# Variants of a minibinder against an IS150 InsJ-like helix-turn-helix protein

The target was the insertion element IS150 protein InsJ-like helix-turn-helix domain-containing protein from Bacillaceae.

Target sequence: MAKFSSKEKIQAVKRYLDGTESGKTIAKSIGVNPSVLREWIRRYESSGEKAFEKCYTFYPAQYKLDVLYYMNEHGTSIRETAALFNIPCYETLRKWKIAYETGGLDALQSKKKGRPP

Starting binder sequence: SPNRGGLSRRERRRLEMRLRALTIRHIFLQAQMPYRYERLRRVLEELERGAGGRRREELDEELAEILEQLEFASEDWEENTREMIEVIRRLLA

Predicted complex (target, then binder):
Amino acid sequence: MAKFSSKEKIQAVKRYLDGTESGKTIAKSIGVNPSVLREWIRRYESSGEKAFEKCYTFYPAQYKLDVLYYMNEHGTSIRETAALFNIPCYETLRKWKIAYETGGLDALQSKKKGRPP
Amino acid sequence: SPNRGGLSRRERRRLEMRLRALTIRHIFLQAQMPYRYERLRRVLEELERGAGGRRREELDEELAEILEQLEFASEDWEENTREMIEVIRRLLA
């Protein structure tokens, strides 16, 4: 399993943005699916280098709820809301939204994480 | 309101929305610190009890992770605070 640091991801995106290599060529050279590289490019275009900063390992359910209420109250899209709250990947927010809609506040409780399960 | 000069109604509403988001985020960032300090306290207690060998190496790795998280959170908190100050100054201008 290839693991990539934030720096390595940013460098792959910058190689693409230089315009000298195709995304397919870059993905092959670093051993990742082209779809993965496309996701990194999308993150960078949305939030710049901050998109690749390390994530917090503890998210209180109340914080997730506050973000979802903000989104509903102000009518902002998932992408707009992620940008406003500096959430690097809008899929994280989408998962919170789906979890809340499916199982309420209980579904927003996360496992305590200092590390992944 | 006494200091409306220079801000349209739309601009003021946008800044108020931003300030609310920054405030929610600020509270979240403050909540991160007790969690990290509790982890640190537990690691330090184990080191004080004399862990050695592989166990010492595991604790050192956890300390490195805690340090990284503290640095990340500190930078994030400073940036969030700076943005809050800027927005408040614009609302008061």
């Amino acid at each position: 399993m290839a693991k990539f640091s934030s720096k390595e991801k940013i460098q792959a995106v910058k190689r693409y943005l230089d315009g000298t290599e195709s995304g397919k060529t870059i993905a092959k050279s670093i051993g990742v699916n082209p779809s993965v590289l496309r996701e990194w490019i999308r993150r960078y275009e949305s939030s710049g280098e901050k998109a690749f900063e390390k994530c917090y390992t503890f998210y209180p359910a109340q914080y997730k709820l506050d973000v979802l209420y903000y989104m509903n109250e102000h009518g902002t899209s998932i992408r707009e809301t992620a940008a406003l709250f500096n959430i690097p990947c809008y899929e994280t927010l989408r998962k919170w939204k789906i979890a809340y809609e499916t199982g309420g506040l209980d579904a927003l409780q996360s496992k305590k994480k200092g590390r992944p399960p | 309101s006494p200091n409306r000069g220079g801000l349209s109604r739309r601009e003021r509403r946008r800044l108020e929305m931003r300030l609310r988001a920054l405030t929610i985020r600020h509270i979240f960032l403050q909540a991160q610190m007790p969690y990290r300090y509790e982890r640190l306290r537990r690691v330090l207690e184990e080191l004080e009890r004399g862990a050695g060998g592989r166990r010492r190496e595991e604790l050192d790795e956890e300390l490195a992770e805690i340090l990284e998280q503290l640095e990340f959170a500190s930078e994030d908190w400073e940036e969030n605070t700076r943005e809050m100050i800027e927005v408040i100054r614009r609302l008061l201008a």

All structures and outcomes below were computed, and none was measured experimentally.

## 1. R25I, F28V and Y35V

Three first-helix residues of the starting design, the initial parent, became smaller and branched. Binder R25 had contacted target F85 and N86, F28 had nestled among target Y56, Y59, P60 and Y63, and Y35 had rested on target F58. Against the parent, predicted binding was worse. The variant could not be placed reliably, and no single edit could be blamed.

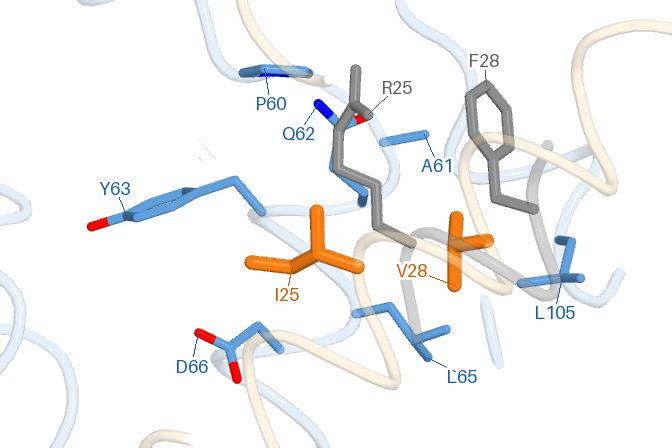
F28V and R25I near target P60, Y63 and D66, with old side chains gray, new ones orange and target residues blue. Dashes in these pictures mark polar contacts in a single prediction; a bond that most other predictions lack is treated as absent in the text.

## 2. E65R, E68R and A73S

In the binder's second helix, E68 had formed a salt bridge with target K54, A73 had grazed target Y56, and E65 had lacked a stable partner. With these edits present, the binder's hold was predicted to loosen. No dependable pose emerged, although repulsion between the new R68 and target K54 was a plausible contributor.

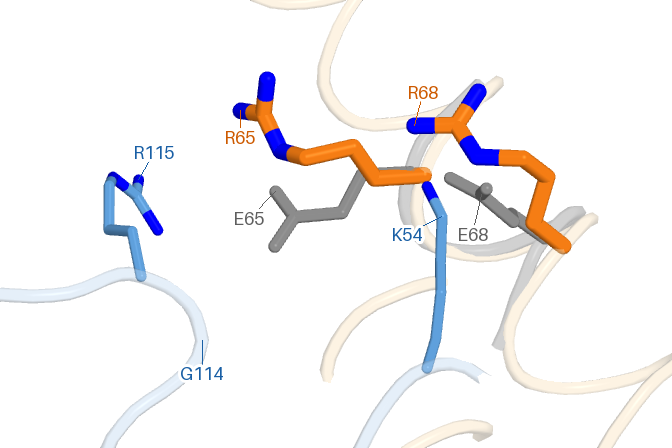
E68R and E65R superimposed on the parent's pose, with target K54, G114 and R115.

## 3. R18I, R25W and R39W

Three binder arginines became hydrophobic residues. R18 and R25 had hydrogen-bonded to the target backbone at L84 and F85, respectively, whereas R39 had made no lasting contact. For this variant, the computed strength of binding shrank. Its placement was uncertain, but the removal of those arginine hydrogen bonds may have mattered.

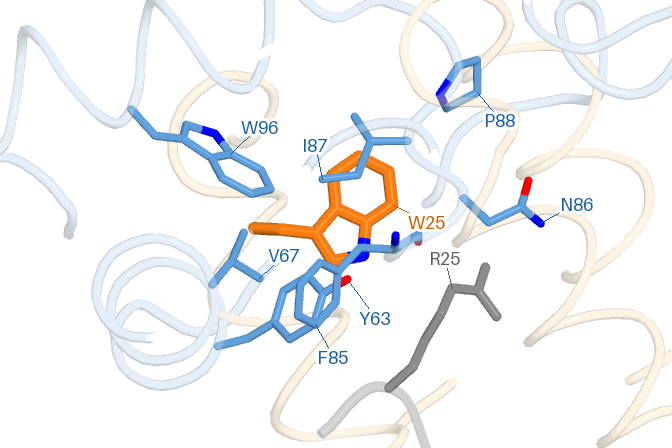
R25W overlaid on the parent's pose, beside target Y63, F85 and N86.

## 4. R20E

This edit reversed the charge of binder R20, which had formed a salt bridge with target E73. Adding it made predicted binding far tighter, and the variant became the parent. The binder shifted, and E20 lay against target Y70 and H74, hydrogen-bonding to the histidine. The new fit apparently outweighed both the lost salt bridge and the nearby negative charge of target E73.

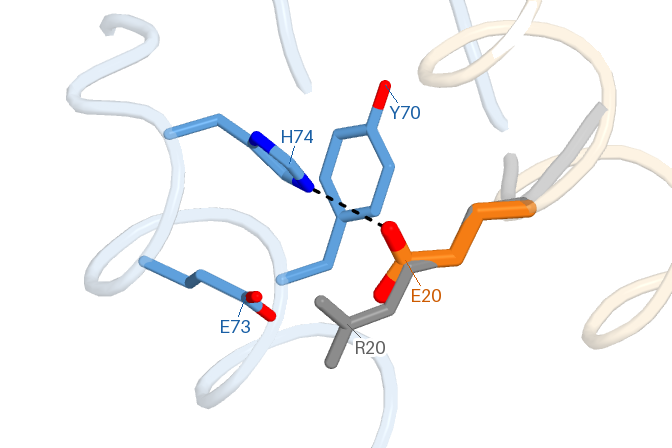
R20E with target Y70, E73 and H74, the previous binder superimposed on the new pose.

## 5. I27R and D60E

Neither I27 nor D60 of the binder had touched the target consistently. Relative to the parent, modelled binding was better, and both edits were carried forward. The new residues also lacked steady contacts, so the cause was unclear. Elsewhere, binder R36 and E65 gained hydrogen bonds to target T57, and binder Q69 settled against target Y56.

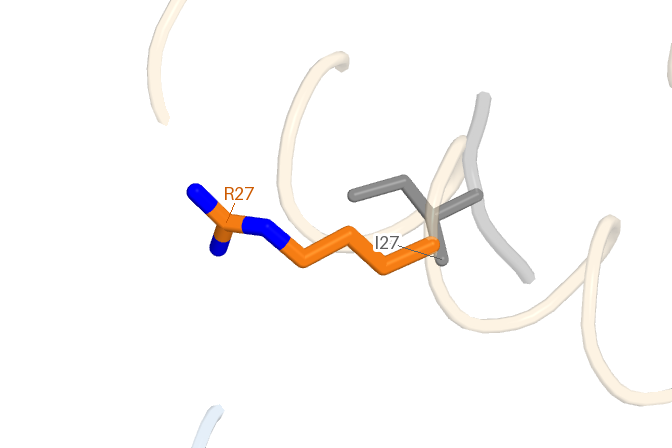
I27R, with no target residue near enough to be drawn.

## 6. I24L and R36K

Both edits were conservative. Binder I24 had fitted against target Y63, D66, Y70 and F85, and R36 had hydrogen-bonded to target T57. With the pair present, the predicted hold loosened sharply. Binder L24 no longer reached either tyrosine, K36 lay on target Y56, and the hydrogen bonds to target T57 disappeared. Side-chain shape probably mattered at one or both positions, since hydrophobicity and charge were preserved.

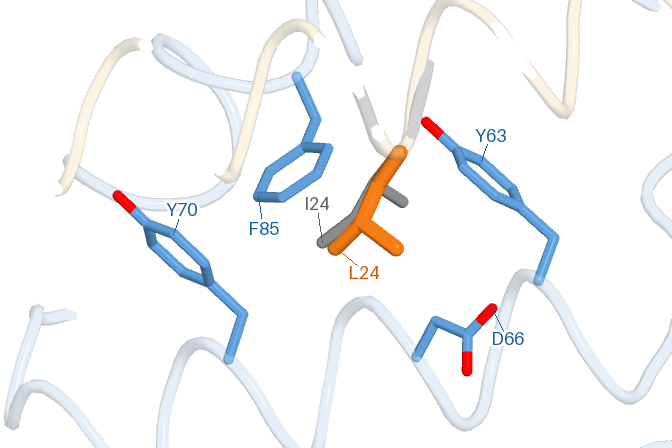
I24L among target Y63, D66, Y70 and F85.

## 7. A21F and Y35T

Binder A21 had sat against target Y70 and F85, and Y35 against target F58. For this variant, the expected strength of binding fell greatly, and no reliable arrangement was found. Phenylalanine may have overfilled a space suited to a methyl group, while threonine offered less surface to target F58, but these effects were not separated.

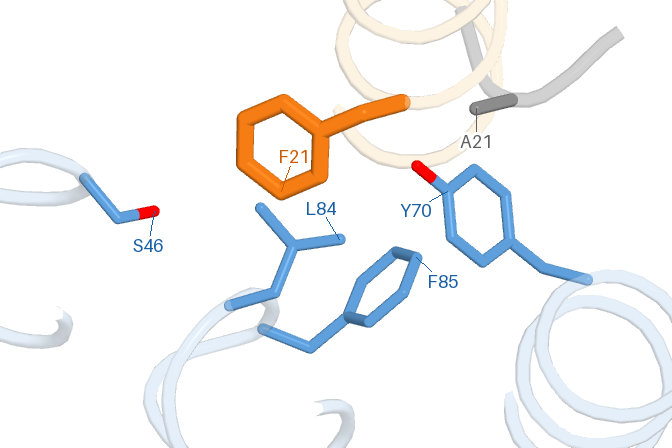
A21F with target Y70, L84 and F85.

## 8. F28Y

This edit added a hydroxyl to binder F28, whose ring had contacted target Y56, Y59, P60 and Y63. Compared with the parent, predicted binding was far worse. The binder moved, and Y28 retained only target Y63. New contacts from binder R18 to target A83 and L84 did not compensate. The site probably could not accommodate the hydroxyl's bulk or polarity.

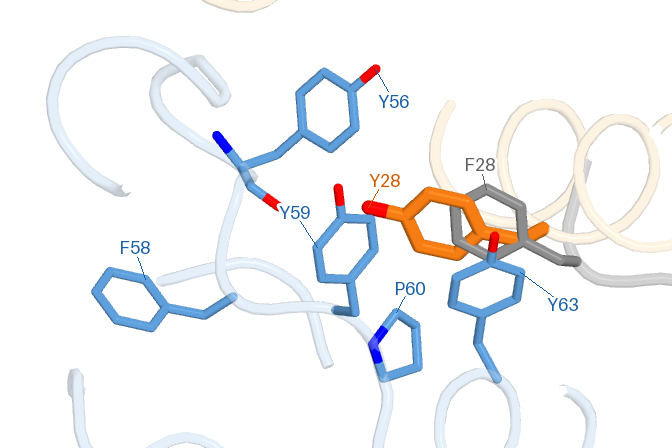
F28Y beside target Y56, Y59, P60 and Y63.

## 9. Q69H

Binder Q69 had hydrogen-bonded to the backbone of target C55 and T57 and lain against target Y56 and T57. With histidine in its place, the modelled hold loosened. H69 only brushed target K54, and binder R36 and E65 lost their bonds to target T57. Glutamine's flexible amide seemed better suited to securing this target loop than a rigid ring.

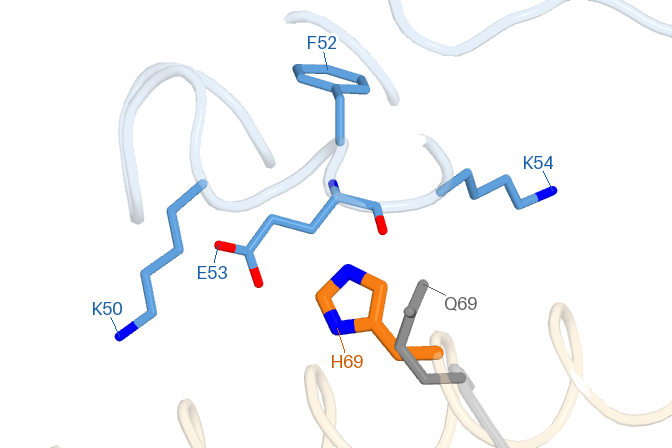
Q69H near target F52, E53 and K54, the parent overlaid on the variant's pose.

## 10. Q32S and A73L

Binder Q32 had contacted target Y56 and hydrogen-bonded to the backbone of target F58, while A73 had only skimmed target Y56. Adding these edits left predicted binding about the same, and the parent was retained. S32 made no stable contact, and L73 remained marginal. New hydrogen bonds from binder R36 to the target F58 backbone and from binder Q69 to target T57 may have offset the loss.

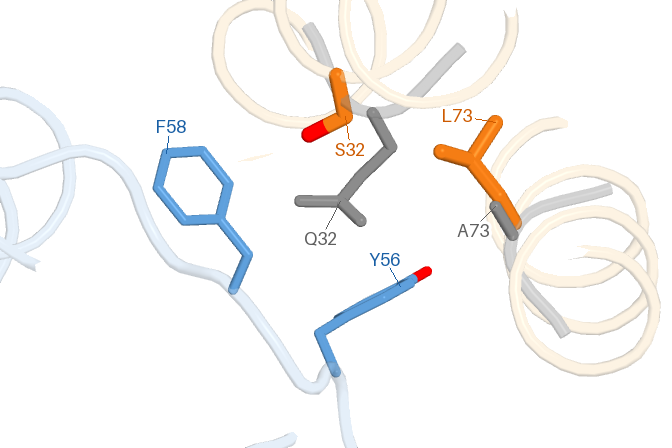
Q32S and A73L with target Y56 and F58.

## 11. F28Q

A polar amide replaced the binder ring that had sat among target Y56, Y59, P60 and Y63. Against the parent, computed binding was far worse. The variant had no well-defined pose. As with F28Y, the result suggested that this patch of tyrosines and proline favored a nonpolar ring.

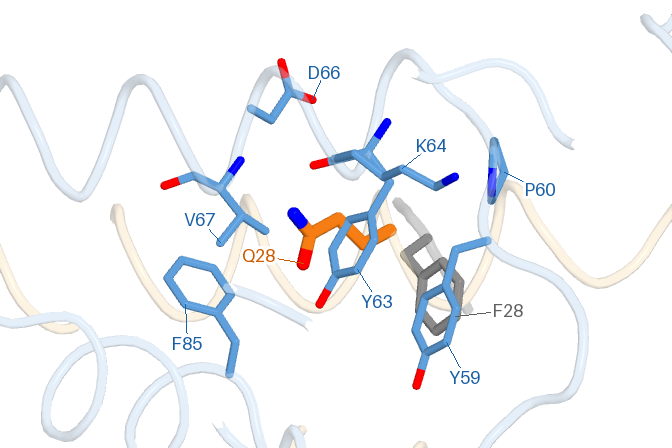
F28Q superimposed on the parent's pose, with target Y59, P60 and Y63.

## 12. Q32W and F72D

Binder Q32 had engaged target Y56 and F58, and F72 had covered target K54, C55 and Y56. With both edits present, the hold was predicted to weaken. W32 lay on target Y56 and F58, while D72 touched target K54 and formed a salt bridge with target K3. Hydrogen bonds to target C55 and T57 were lost elsewhere. Removing the binder's F72 ring may have unsettled the loop contacts, although its effect was not isolated.

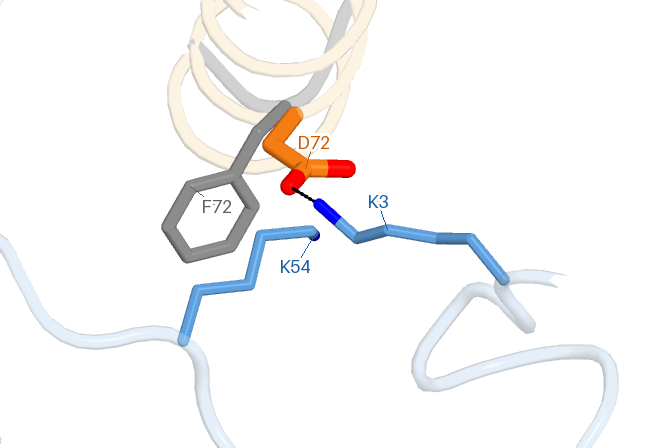
F72D with target K3 and K54, the parent overlaid on the variant's pose.

## 13. M17E, Q32V and F72N

Binder M17 had leaned on target H74 and hydrogen-bonded through its own backbone to target Y70. Binder Q32 and F72 had both contacted target Y56. For this variant, the modelled strength of binding dropped steeply. No trustworthy pose was obtained, leaving the loss of nonpolar surface at binder positions 17 and 72 a tentative explanation.

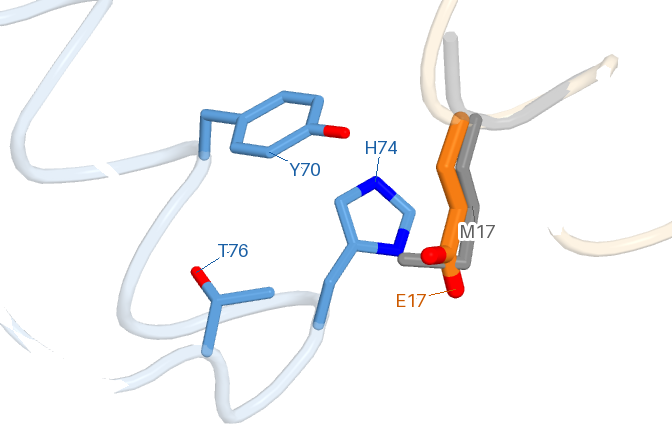
M17E placed on the parent's pose, near target Y70, H74 and T76.

## 14. F28S and R36A

These edits shortened binder F28, which had occupied the patch around target P60 and Y63, and R36, which had bonded to target T57. Adding them made expected binding much weaker. The binder shifted, S28 touched only target Y63, and A36 had no steady partner. Binder A21, I24 and R25 also lost contacts, consistent with an anchoring role for the ring, although R36A may have contributed.

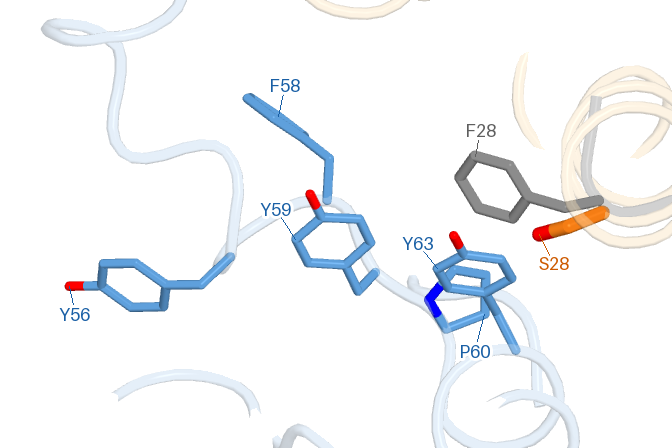
F28S among target Y56, Y59, P60 and Y63.

## 15. M17A and F28I

Binder M17 had contacted target Y70 and H74, and F28 had met target Y56, Y59, P60 and Y63. Relative to the parent, predicted binding was far worse, and the complex could not be modelled with confidence. Hydrophobicity alone may have been insufficient at position 28, but M17A confounded that reading.

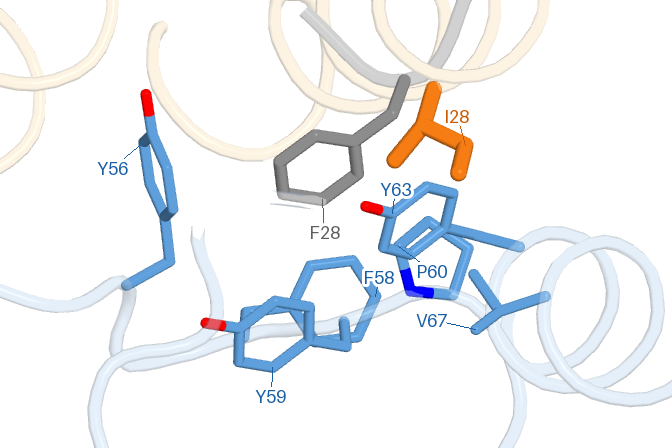
F28I overlaid on the parent's pose, with target Y56, Y59, P60 and Y63.

## 16. R25Y, Q32V and R42E

Binder R25 had contacted target F85 and N86, and Q32 had engaged target Y56 and F58, each hydrogen-bonding to the target backbone. Binder R42 had lacked a regular partner. With these edits present, the hold was predicted to tighten, and all were kept.

Y25 lay against target Y63, F85 and N86, V32 touched target Y56, and E42 remained unengaged. Binder R18 bonded to the target L84 backbone, and the backbone of binder F72 and A73 bonded to target Y56. Broader aromatic packing and these new bonds may have outweighed the hydrogen bonds lost, but no edit could be credited alone.

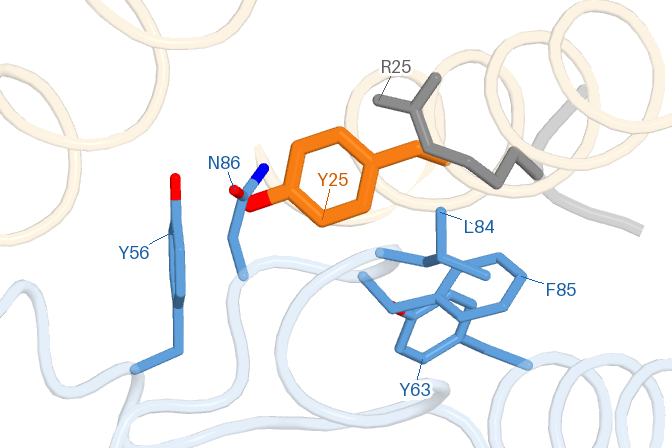
R25Y with target Y56, Y63, F85 and N86.

## Final design and target preferences

Variant 16 was the best overall, combining R20E, R25Y, I27R, Q32V, R42E and D60E. Its predicted binding was far better than that of the starting design, and its interface was modelled with confidence.

Final binder sequence: SPNRGGLSRRERRRLEMRLEALTIYHRFLQAVMPYRYERLREVLEELERGAGGRRREELEEELAEILEQLEFASEDWEENTREMIEVIRRLLA

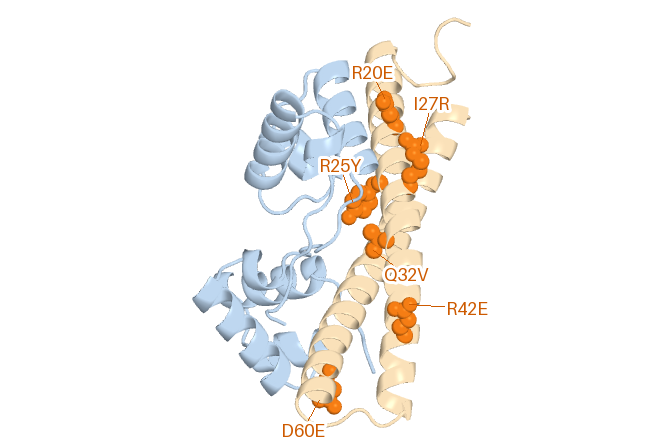
The final complex, with the target pale blue, the binder pale orange and side chains that differ from the start as orange spheres.

On the binder's first helix, the predictions most clearly favored phenylalanine at 28, against target Y56, Y59, P60 and Y63, and glutamate at 20, beside target Y70 and H74. Combined edits gave less direct support for methionine at 17, alanine at 21, isoleucine at 24 and tyrosine at 25 and 35 along this aromatic target surface. Position 32 appeared more tolerant. Binder R27 formed a salt bridge with target D66 in the final model, though not when first introduced.

Along the target loop from K54 to F58, the predictions favored glutamine at binder position 69 for backbone hydrogen bonds. It was accompanied by binder R36 and E65 at target T57, a phenylalanine at 72, and acidic residues at 75 and 76 facing target K54.

The predictions argued against replacing binder F28, even with tyrosine, and against histidine at 69. Less certainly, they disfavored bulk at 21, polar residues at 72 and the conservative pairing of I24L with R36K.